# An antibody Fv against a DUF4369 domain-containing protein

The most distinctive residue of this site is an isoleucine at the end of a short acidic loop: a greasy side chain with charged neighbors. It belongs to a DUF4369 domain-containing protein from *Phnomibacter ginsenosidimutans*, and the sequence used here may be only one domain of it.

Target sequence: MKYILIIGLLLSCSKPTLTASDELLITSDKCFVKYSIYRIVEHPTDSLRFQASGIIDCNYSKEARHRIPVGKYLLVGETDGEIVNLSFEKHQSRFSLSI

The isoleucine is Ile83. Just before it come Glu78, Asp80, Gly81 and Glu82. Elsewhere in the site, Tyr38, Ile40, Leu48, Leu74 and Val76 offer hydrophobic surface, and the segment from His43 to Ser47 forms a polar loop containing Asp46.

The binder is an antibody Fv, a VH paired with a VL, numbered sequentially along each chain as shown.

Starting design: VH: EVQLVESGGGLVQPGGSLRLSCAASGFTFSDYGMTWVRQAPGKGLEWIGYINRSGSRTYYASWAKSRSTISRDTSKNTVYLQMGSLRAEDMAVYYCARPSVGGLELDVAWGQGTTVTVSS VL: AIRMTQSPSSFSASTGDRVTITCQASESIDILLSWYQQKPGKAPKLLIYYANNLQSGVPSRFSGSGSGTDFTLTISSLQPEDFATYYCAQIPSRFSQEIVFGGGTKVEIK

Predicted structure:
């Protein structure tokens, strides 16, 4: 960051969304989960914006992590042909979601 | 062009059974789950069930579970509905549909339907 | 299973009218709701998905709103081709793999 700088000055004021507290943790007890995450924005007819995607392969991990800001989101996905769609609101804290 | 063509409708007797077919073309059949929906004359849409893309899982409306089987044959690009113990209320147009697949896929395709008439 | 209650069941309207159709879920389904249009003798056609997202090729006079349990389909200026029956339906989720349709709303010419 060009203001590491000051480093201080700007660390205290730069972006409230750069901390680890902006983490989204996705967990699942299912194997081979594939999903996409969309931010829900205000728009009368086109309210979804791609944010992130992930895969949980239970042979390696039951967790996936994303750095995304606070907001409202739609997660769409499947595991073994089972649909795992849901919407959620992420507050400014760390947020975790089991799918 | 995506096409779904239902067949196997016709006149059946109460207590009998039906076997409907839905032939798919214009898309990669093995990438999609398939849905059956019916509509009785003058009535609304009623979901029957769903089969996932591999055929390893099927899901049914509670009223349909005990007497319905959905299956698929990838070599024939065809999904099937078999239903037994037919009653007058099973008289309907039966549709197959390719639903949105767990994503923002915007293309939901429906067949033209096949009519099942149950004699009284 | 979730119940979807649509109202009104039917009504008469004129070309140019603003039309509002409502759908209520018996428990929250968040934004996991779609709207369909069906004309006599035809298969249903998807209009709106995830409560307010307009399907490609659907005119901008159609719009959806709502989340949780209460949803609305609006046609801002009814056209001759819009006289049809409209259905809401839940989109499957991690909580339910079922699709439940509302009872339908028939929009008739006045």
């Amino acid at each position: 960051m060009k203001y590491i700088l000051i480093i201080g000055l700007l660390l205290s004021c730069s972006k409230p969304t750069l901390t680890a507290s902006d983490e989204l943790l996705i967990t699942s007890d299912k194997c081979f989960v594939k999903y996409s995450i969309y931010r829900i924005v205000e728009h009368p007819t086109d309210s979804l914006r791609f944010q992130a995607s992930g895969i949980i392969d239970c042979n390696y991990s039951k967790e996936a992590r994303h750095r995304i800001p606070v907001g409202k989101y739609l997660l769409v996905g499947e595991t073994d042909g089972e649909i795992v769609n849901l919407s959620f609101e992420k507050h400014q804290s760390r947020f975790s979601l089991s799918i | 062009e995506v096409q779904l063509v239902e067949s196997g409708g016709g006149l059946v007797q109460p207590g009998g059974s039906l076997r409907l077919s839905c032939a798919a073309s214009g898309f990669t059949f093995s990438d999609y789950g398939m849905t059956w929906v019916r509509q009785a004359p003058g009535k609304g849409l009623e979901w029957i069930g769903y089969i996932n893309r591999s055929g390893s899982r099927t899901y049914y409306a509670s009223w349909a579970k005990s007497r319905s089987t959905i299956s698929r044959d990838t070599s024939k690009n065809t999904v099937y509905l078999q239903m037994g113990s037919l009653r007058a209320e099973d008289m309907a147009v039966y549709y197959c549909a390719r639903p949105s697949v767990g994503g923002l896929e915007l293309d939901v395709a429906w067949g033209q339907g096949t009519t099942v008439t149950v004699s009284s | 299973a979730i119940r979807m209650t649509q109202s009104p069941s039917s009504f008469s309207a004129s070309t140019g009218d603003r039309v509002t159709i409502t759908c209520q879920a018996s428990e929250s389904i968040d934004i996991l709701l779609s709207w369909y249009q069906q004309k006599p003798g035809k298969a249903p056609k998807l209009l709106i998905y995830y409560a307010n997202n307009l399907q490609s090729g659907v005119p901008s006079r159609f719009s959806g709103s709502g989340s949780g349990t209460d949803f609305t389909l609006t046609i801002s200026s009814l056209q001759p081709e819009d006289f049809a029956t409209y259905y809401c339906a839940q989109i499957p989720s991690r909580f339910s793999q079922e699709i439940v349709f509302g009872g339908g709303t028939k929009v008739e010419i006045k």

In the starting model, VH Leu104 lay against target Tyr38 and Leu48, and VH Arg53 formed a salt bridge with Glu78. VL Tyr50 covered Leu48, Leu74 and Val76. VL Asn52 and Asn53 hydrogen-bonded within the polar loop, while VL Pro92 and Gln97 rested against Ile83.

All structures and binding outcomes described here were computed; none was measured. Each variant was compared with the template, meaning the best design up to that point.

## VL N53L

The VL N53L variant was scored against the template, here the starting design, and its predicted binding was judged far worse. The template was kept.

VL Asn53 sits in CDR-L2. Its side chain had hydrogen-bonded to both the backbone and the side chain of target Ser47, and it also packed against Leu48. With Leu53 the model did not settle on a reliable placement, so no new contacts can be described. A likely reason for the drop is that leucine's side chain cannot form hydrogen bonds, leaving Ser47 without its partner.

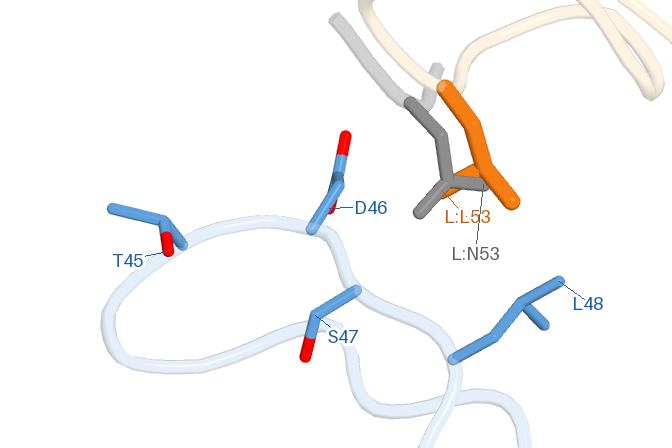
VL N53L, with target residues Thr45, Asp46, Ser47 and Leu48 in blue, the old side chain in gray and the new one in orange. Each close-up shows one of several predicted models, with close polar atoms joined by dashes; some don't hold up in repeat predictions, and the text doesn't count them.

## VH L104K

The VH L104K variant's engagement with the target was predicted to intensify, so Lys104 was carried into the template.

This residue lies in CDR-H3. Leu104 had made hydrophobic contact with target Tyr38 and Leu48; Lys104 instead formed a salt bridge with Asp46. The gain plausibly comes from setting a positive charge against a negative one.

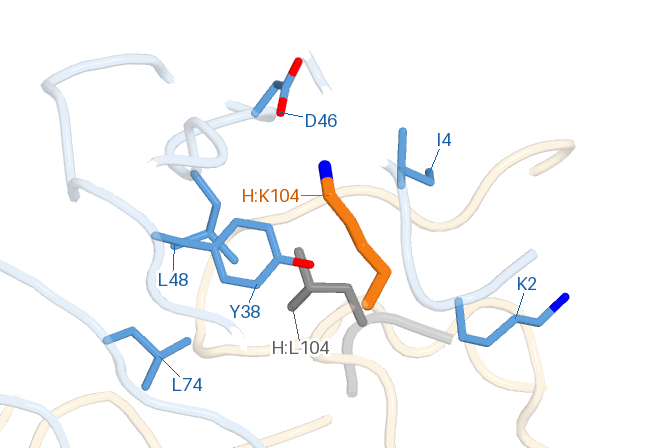
VH L104K, with target residues Lys2, Ile4, Tyr38, Asp46, Leu48 and Leu74.

## VH P99L/G102R and VL N53R

VH P99L/G102R with VL N53R was evaluated for its effect on binding, and the predicted call was favorable. All three mutations joined the template.

In CDR-H3, Leu99 kept the contact with target Ile83 that Pro99 had made. Gly102 had only grazed Val76, and Arg102 found no lasting target contact. In CDR-L2, Arg53 exchanged Asn53's contacts with Ser47 and Leu48 for a salt bridge with Asp46.

CDR-H2 shifted as well. The VH Tyr50 side chain gained a hydrogen bond to the backbone of Glu82 and packed against that residue, giving up Ile83. VH Asn52 gained a hydrogen bond to Asp80 but left Gly81, and VH Arg53 lost its salt bridge with Glu78. The new charge pair at Asp46 may have helped, but the three mutations were not separated, so none can claim the gain.

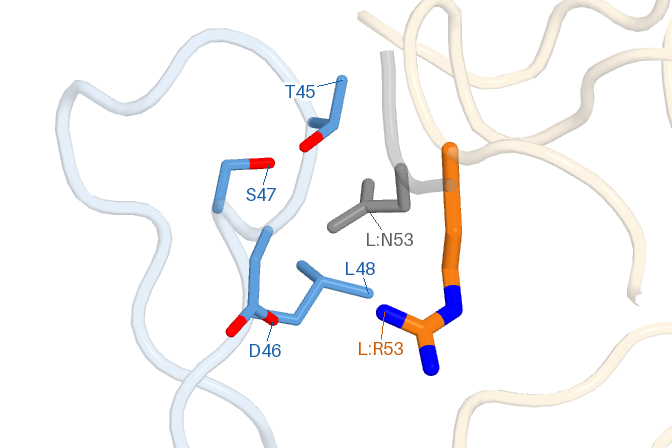
VL N53R, with target residues Thr45, Asp46, Ser47 and Leu48.

## VH L99V and VL Y50G/L54F

VH L99V with VL Y50G/L54F was predicted, relative to the template, to be strongly detrimental to binding. The template stayed as it was.

VH Leu99 had been packed against target Ile83. In CDR-L2, VL Tyr50 had covered Leu48 and Leu74 and hydrogen-bonded to Asn85, whereas VL Leu54 had no stable contact to lose. None of the three replacements received a trustworthy placement. Glycine has no side chain with which to replace tyrosine's contacts, which may account for part of the loss, though the individual shares are unknown.

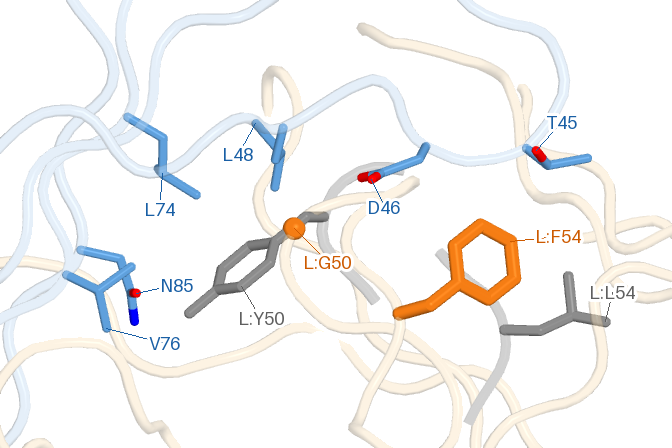
VL Y50G/L54F, with target residues Thr45, Asp46, Leu48, Leu74, Val76 and Asn85.

## VH Y50E/Y59G and VL R53K

VH Y50E/Y59G with VL R53K seemed to diminish predicted affinity by a large margin, and the template did not change.

VH Tyr50 and Tyr59, both in CDR-H2, had each packed against target Glu82. Tyr50 also hydrogen-bonded to the backbone of Gly81 and Glu82, and Tyr59 to Glu82 itself. Glu50 instead brought a negative charge close to Glu82, and Gly59 touched nothing steadily. In CDR-L2, Lys53 traded the salt bridge with Asp46 for a hydrogen bond to its backbone, plus packing on Ser47 and Leu48.

Among the neighbors, VH Asn52 lost its hydrogen bond to Glu82, VH Ser56 its bond to Asp80, and VH Leu99 its contact with Ile83. VH Arg53 gained packing on Gly81, and VL Asn52 a hydrogen bond to Asp46. Repulsion between the two glutamates is a probable contributor, but the trial does not isolate it.

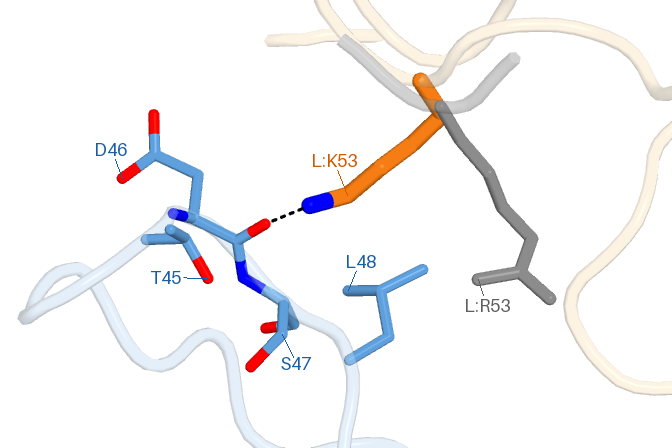
VL R53K, with target residues Thr45, Asp46, Ser47 and Leu48.

## VH R57F/Y59E and VL N52S

Assessed together, VH R57F/Y59E and VL N52S gave a binder predicted to underperform the template by a wide margin. None was kept.

In CDR-H2, VH Arg57 had both packed against target Glu82 and formed a salt bridge with it; Phe57 kept only the packing. Tyr59's hydrogen bond and packing at Glu82 vanished with Glu59. In CDR-L2, the VL Asn52 side chain had hydrogen-bonded to Ser47 and to the backbone of His43 and Pro44, while also packing on Pro44. Ser52 merely grazed Ser47. VH Arg53 gained packing on Gly81.

The lost positive charge opposite Glu82 may have hurt, as may the shorter side chain at VL 52; the trial cannot apportion the damage.

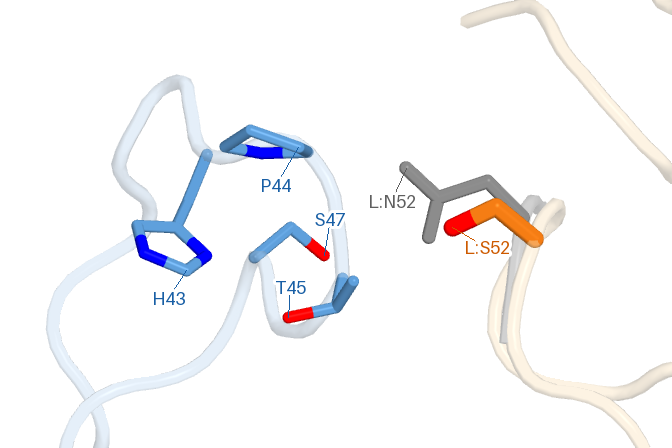
VL N52S, with target residues His43, Pro44, Thr45 and Ser47.

## VH R53K/V101L and VL R53Y

The variant combining VH R53K/V101L with VL R53Y was scored against the template, and its predicted binding was judged equivalent. The template was retained.

VH Arg53, in CDR-H2, had a salt bridge with target Asp80, packing on it and a backbone-to-backbone hydrogen bond. Lys53 kept the last two and added Gly81, without the salt bridge. In CDR-H3, Val101 had packed on Gly77 and Ile83; Leu101 packed on Val76 and Ile83.

VL Tyr53 replaced arginine's salt bridge with a hydrogen bond to Asp46, others to the backbone of Ser47 and Leu48, and packing on Asp46 and Leu48. VL Asp30 also gained a hydrogen bond to Ser87. Tyrosine can both hydrogen-bond and pack, which may have offset the lost charge pair.

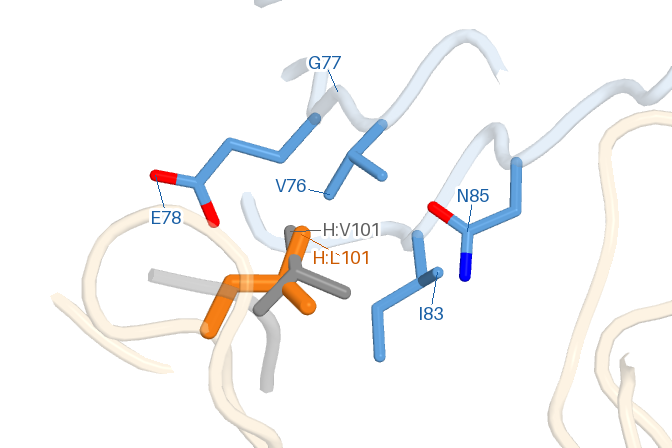
VH V101L, with target residues Val76, Gly77, Glu78, Ile83 and Asn85.

## VH N52D

The VH N52D variant's engagement with the target was predicted to fade sharply, and the template was unchanged.

VH Asn52, in CDR-H2, had hydrogen-bonded to target Asp80 and Glu82 and packed against both. Asp52 lost all of this and put a negative charge near Glu82. The disturbance spread: VH Ser54 and Ser56 lost their hydrogen bonds to Asp80, although VH Arg53 gained packing on Gly81. Like-charge repulsion is the natural inference, and here a single mutation carries the whole effect.

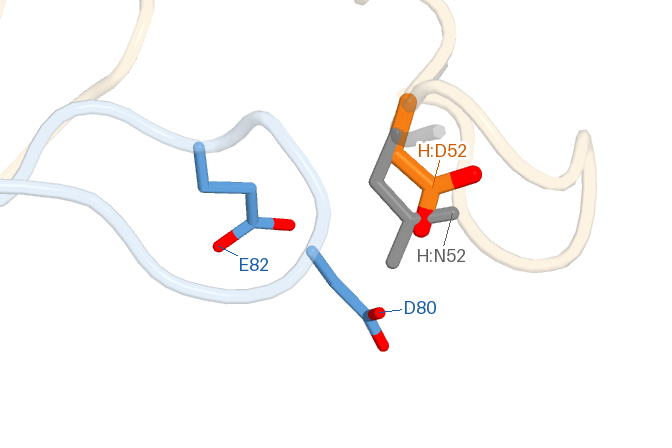
VH N52D, with target residues Asp80 and Glu82.

## VH R53K

VH R53K was evaluated alone for its effect on binding, and the predicted call was neutral. Arg53 remained in the template.

The contacts matched those seen when this mutation was part of a group: Lys53 kept the backbone-to-backbone hydrogen bond with target Asp80 and the packing there, reached Gly81, and lost the salt bridge. The retained contacts may be enough to hold this position.

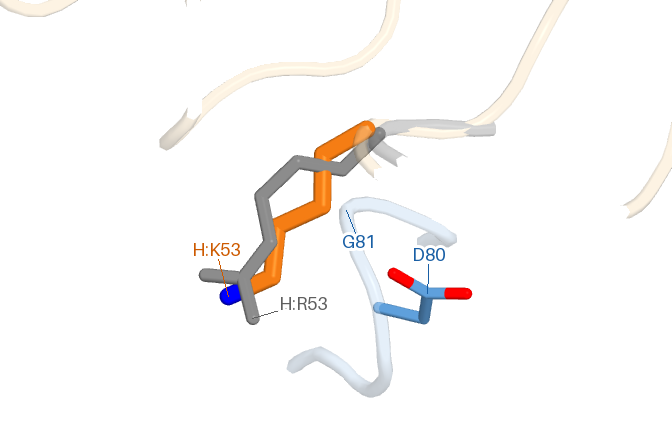
VH R53K, with target residues Asp80 and Gly81.

## VH R53W/L99V/G103E

VH R53W/L99V/G103E was predicted, relative to the template, to be detrimental to binding. It was set aside.

Trp53 kept the backbone-to-backbone hydrogen bond with target Asp80, added a side-chain one, and packed on Asp80 and Gly81. Val99, however, only brushed Ile83, where Leu99 had packed firmly. Gly103 had lightly touched Tyr38 and Val76, and Glu103 did little more, adding a faint contact with Ser36. Valine's smaller side chain may explain some of the loss, but the three effects remain entangled.

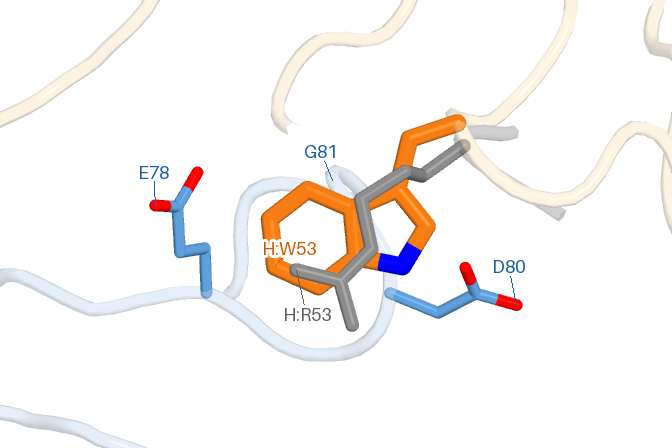
VH R53W, with target residues Glu78, Asp80 and Gly81.

## VH L99M

VH L99M seemed to leave predicted affinity intact. With no gain, Leu99 stayed in the template.

Met99 packed against target Ile83 just as Leu99 had, and VL Asp30 gained a hydrogen bond to Ser87. Methionine is also hydrophobic and similar in size to leucine, which probably explains the even result.

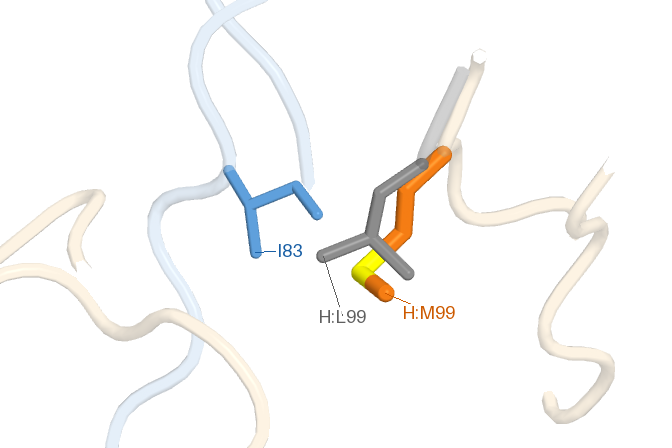
VH L99M, with target residue Ile83.

## VH N52R/S100R and VL Q97H

Assessed together, VH N52R/S100R and VL Q97H gave a binder predicted to perform like the template, which was kept.

Arg52 still packed on target Asp80 and Glu82, and replaced asparagine's hydrogen bonds with a salt bridge to Glu82. In CDR-H3, Ser100 had made no lasting contact, whereas Arg100 formed a salt bridge with Glu78. In CDR-L3, VL Gln97 had packed on Glu82 and hydrogen-bonded to the backbone of Ile83; His97 hydrogen-bonded to Glu82 instead.

VH Arg53 gained packing on Gly81, and VL Asp30 a hydrogen bond to Ser87. Against that, VH Arg57 lost its salt bridge with Glu82 and VL Arg94 its packing on Val84. The new charge pairs may simply have balanced these losses.

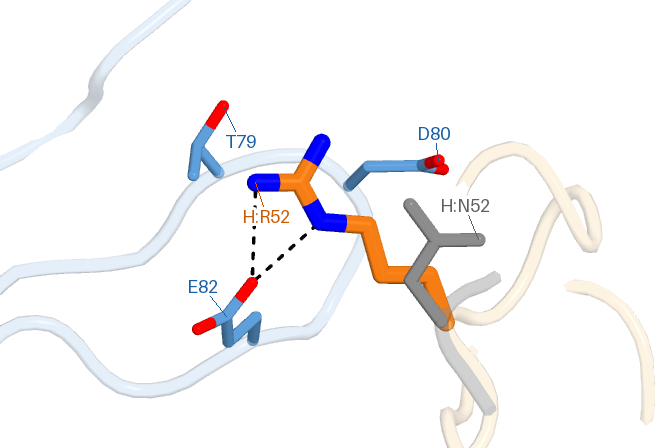
VH N52R, with target residues Thr79, Asp80 and Glu82.

## VH S100R and VL L32H/S93D

The variant combining VH S100R with VL L32H/S93D was scored against the template, and its predicted binding was judged far worse. The template stood.

Ser100 had no steady contact before. VL Leu32, in CDR-L1, had packed on target Asn85, and VL Ser93, in CDR-L3, had lightly touched Ile83, Val84 and Asn85. None of the new side chains could be placed dependably, so the contacts do not explain the drop. S100R had been tolerated in the previous group, which turns some suspicion toward the VL pair without proving it.

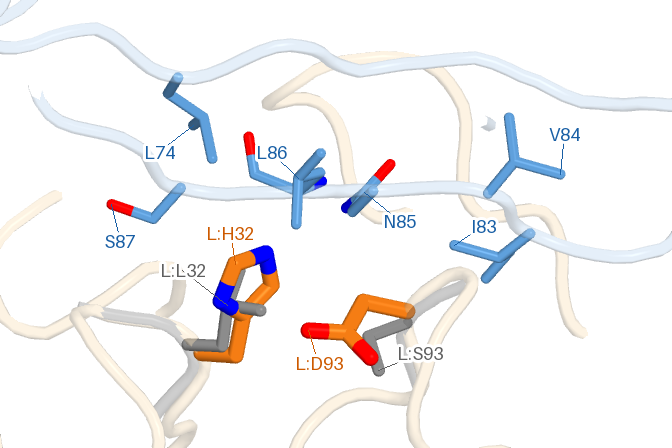
VL L32H/S93D laid onto the earlier design's pose, with target residues Leu74, Ile83, Val84, Asn85, Leu86 and Ser87.

## VH T58I

The VH T58I variant's engagement with the target was predicted to remain steady, and Thr58 was kept.

Although this residue lies in CDR-H2, neither Thr58 nor Ile58 made a lasting target contact. That fits the unchanged prediction.

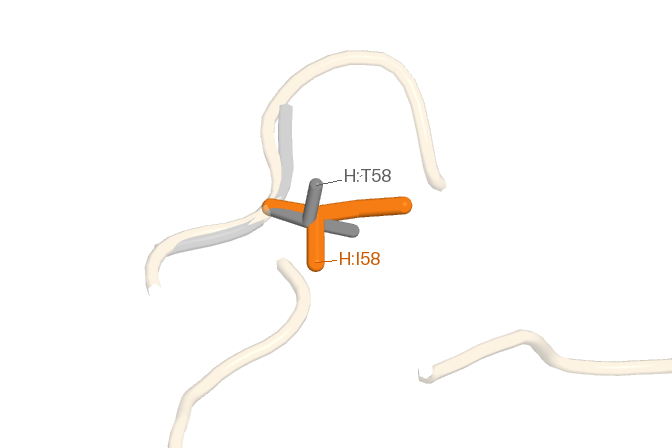
VH T58I, with no target residue close enough to be drawn.

## VH G33Q/G103Y/K104F

VH G33Q/G103Y/K104F was evaluated for its effect on binding, and the predicted call was strongly unfavorable. The template was left alone.

Lys104 had packed on target Tyr38 and Leu48, formed a salt bridge with Asp46, and hydrogen-bonded to the backbone of Leu48 through its side chain and to Tyr38 through its own backbone. Phe104 kept only the packing. Tyr103 packed on Ser36 and Tyr38 and made a backbone hydrogen bond to Tyr38. In CDR-H1, Gly33 had barely met Gly81, while Gln33 packed on Ile83.

VH Tyr50 lost its contacts with Gly81 and Glu82. In return, VH Asn52 packed on Gly81, VH Arg53 formed a salt bridge with Glu78, and VL Ile31 packed on Ser87. Phenylalanine carries no charge to pair with Asp46, a plausible part of the loss, though the mutations came together.

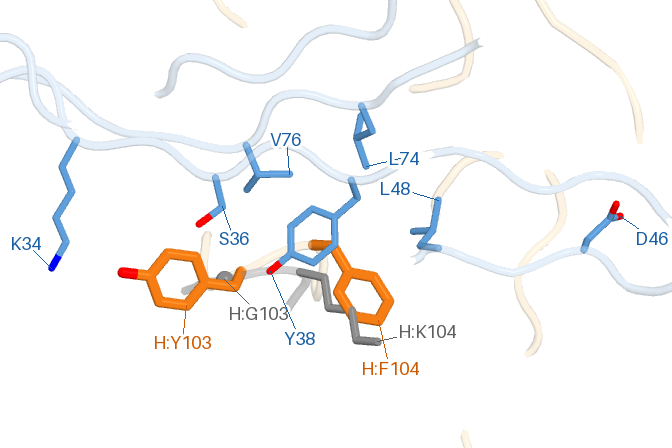
VH G103Y/K104F, with target residues Lys34, Ser36, Tyr38, Asp46, Leu48, Leu74 and Val76.

## VL L32V

VL L32V was predicted, relative to the template, to be neutral for binding. Leu32 remained.

Val32 gave up leucine's packing on target Asn85 and only skimmed Leu74. Nearby, VL Asp30 gained a salt bridge with Lys72 and VL Ile31 packed on Leu48. These gains may have compensated for the smaller side chain.

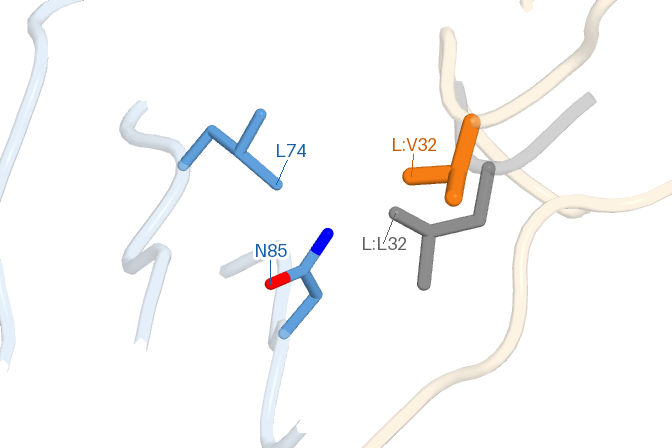
VL L32V, with target residues Leu74 and Asn85.

## VH K104I and VL R94Y/E98D

VH K104I with VL R94Y/E98D seemed to diminish predicted affinity greatly, and the template was not replaced.

Ile104 kept the backbone hydrogen bond to target Tyr38 and the packing on Tyr38 and Leu48, but lost the salt bridge with Asp46 and the hydrogen bond to the backbone of Leu48. In CDR-L3, Tyr94 preserved arginine's packing on Val84 and Ile99 and its backbone-to-backbone hydrogen bond with Asn85. It lost the side-chain bond to the backbone of Ser98, but also removed a positive charge from near Lys30. Position 98 had no steady contact either way.

VH Asn52 lost its hydrogen bond to Glu82, VH Ser54 its backbone bond to Asp80, and VL Asn52 its bond to the backbone of His43. VH Arg53 gained packing on Gly81, and VL Pro92 a backbone hydrogen bond to Asn85. Losing the charge pair at Asp46 is again a reasonable suspect, though not an isolated one.

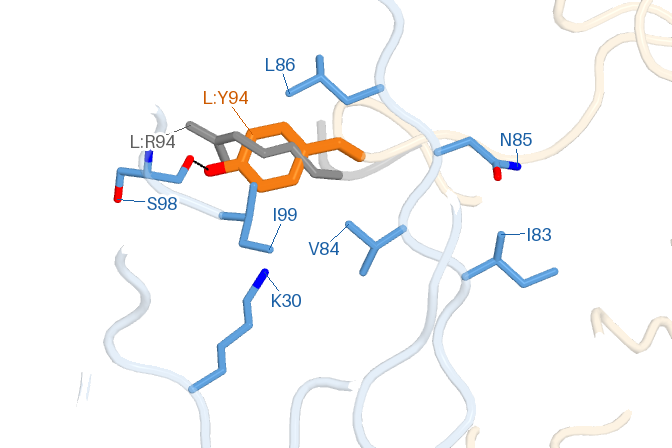
VL R94Y, with target residues Lys30, Ile83, Val84, Asn85, Leu86, Ser98 and Ile99.

## The overall best design

The best design was the variant that added VH P99L/G102R and VL N53R to VH L104K. It was predicted to bind far better than the starting design, and its modelled interface was confident.

Best design: VH: EVQLVESGGGLVQPGGSLRLSCAASGFTFSDYGMTWVRQAPGKGLEWIGYINRSGSRTYYASWAKSRSTISRDTSKNTVYLQMGSLRAEDMAVYYCARLSVRGKELDVAWGQGTTVTVSS VL: AIRMTQSPSSFSASTGDRVTITCQASESIDILLSWYQQKPGKAPKLLIYYANRLQSGVPSRFSGSGSGTDFTLTISSLQPEDFATYYCAQIPSRFSQEIVFGGGTKVEIK

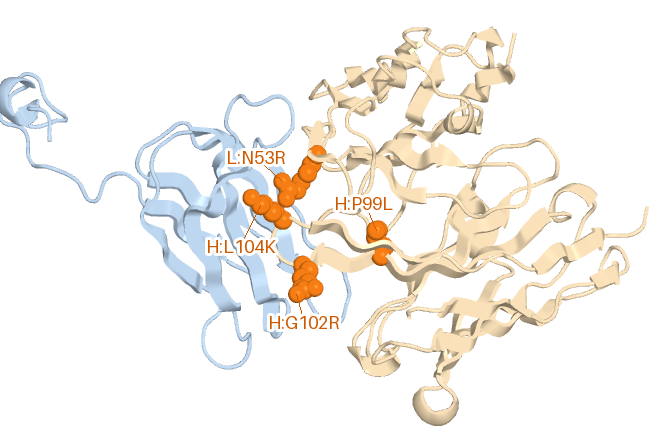
The whole complex, with the target in pale blue, the binder in pale orange, and the side chains that differ from the start as orange spheres.

## What this target wants from a binder

The predictions favor a positive charge facing target Asp46. Lysine at VH 104 improved on leucine by itself, and the groups that replaced it with phenylalanine or isoleucine fell far behind. At VL 53, leucine alone was costly, while arginine belonged to a favorable group and tyrosine to a neutral one. Lysine there appeared in a poor group whose other mutations may be to blame.

The acidic loop calls for polar or positively charged partners. At VH 52, asparagine served well, arginine was tolerated within a group, and aspartate was clearly harmful. VH 53 accepted lysine in place of arginine. Keeping VH Tyr50, Arg57 and Tyr59 around Glu82 looks prudent, although these were only changed in groups.

Ile83 appears to want a hydrophobic side chain of good length at VH 99. Leucine and methionine performed alike, while valine appeared only in losing groups. On the VL side, Tyr50 and Asn52 are best left in place, again on grouped evidence. VL 32 accepted valine, and VH 58 looks free to vary.

Above all, the predictions advise against adding negative charge near Glu82, and against giving up the polar or charged contacts around Asp46 and Ser47 for purely greasy ones.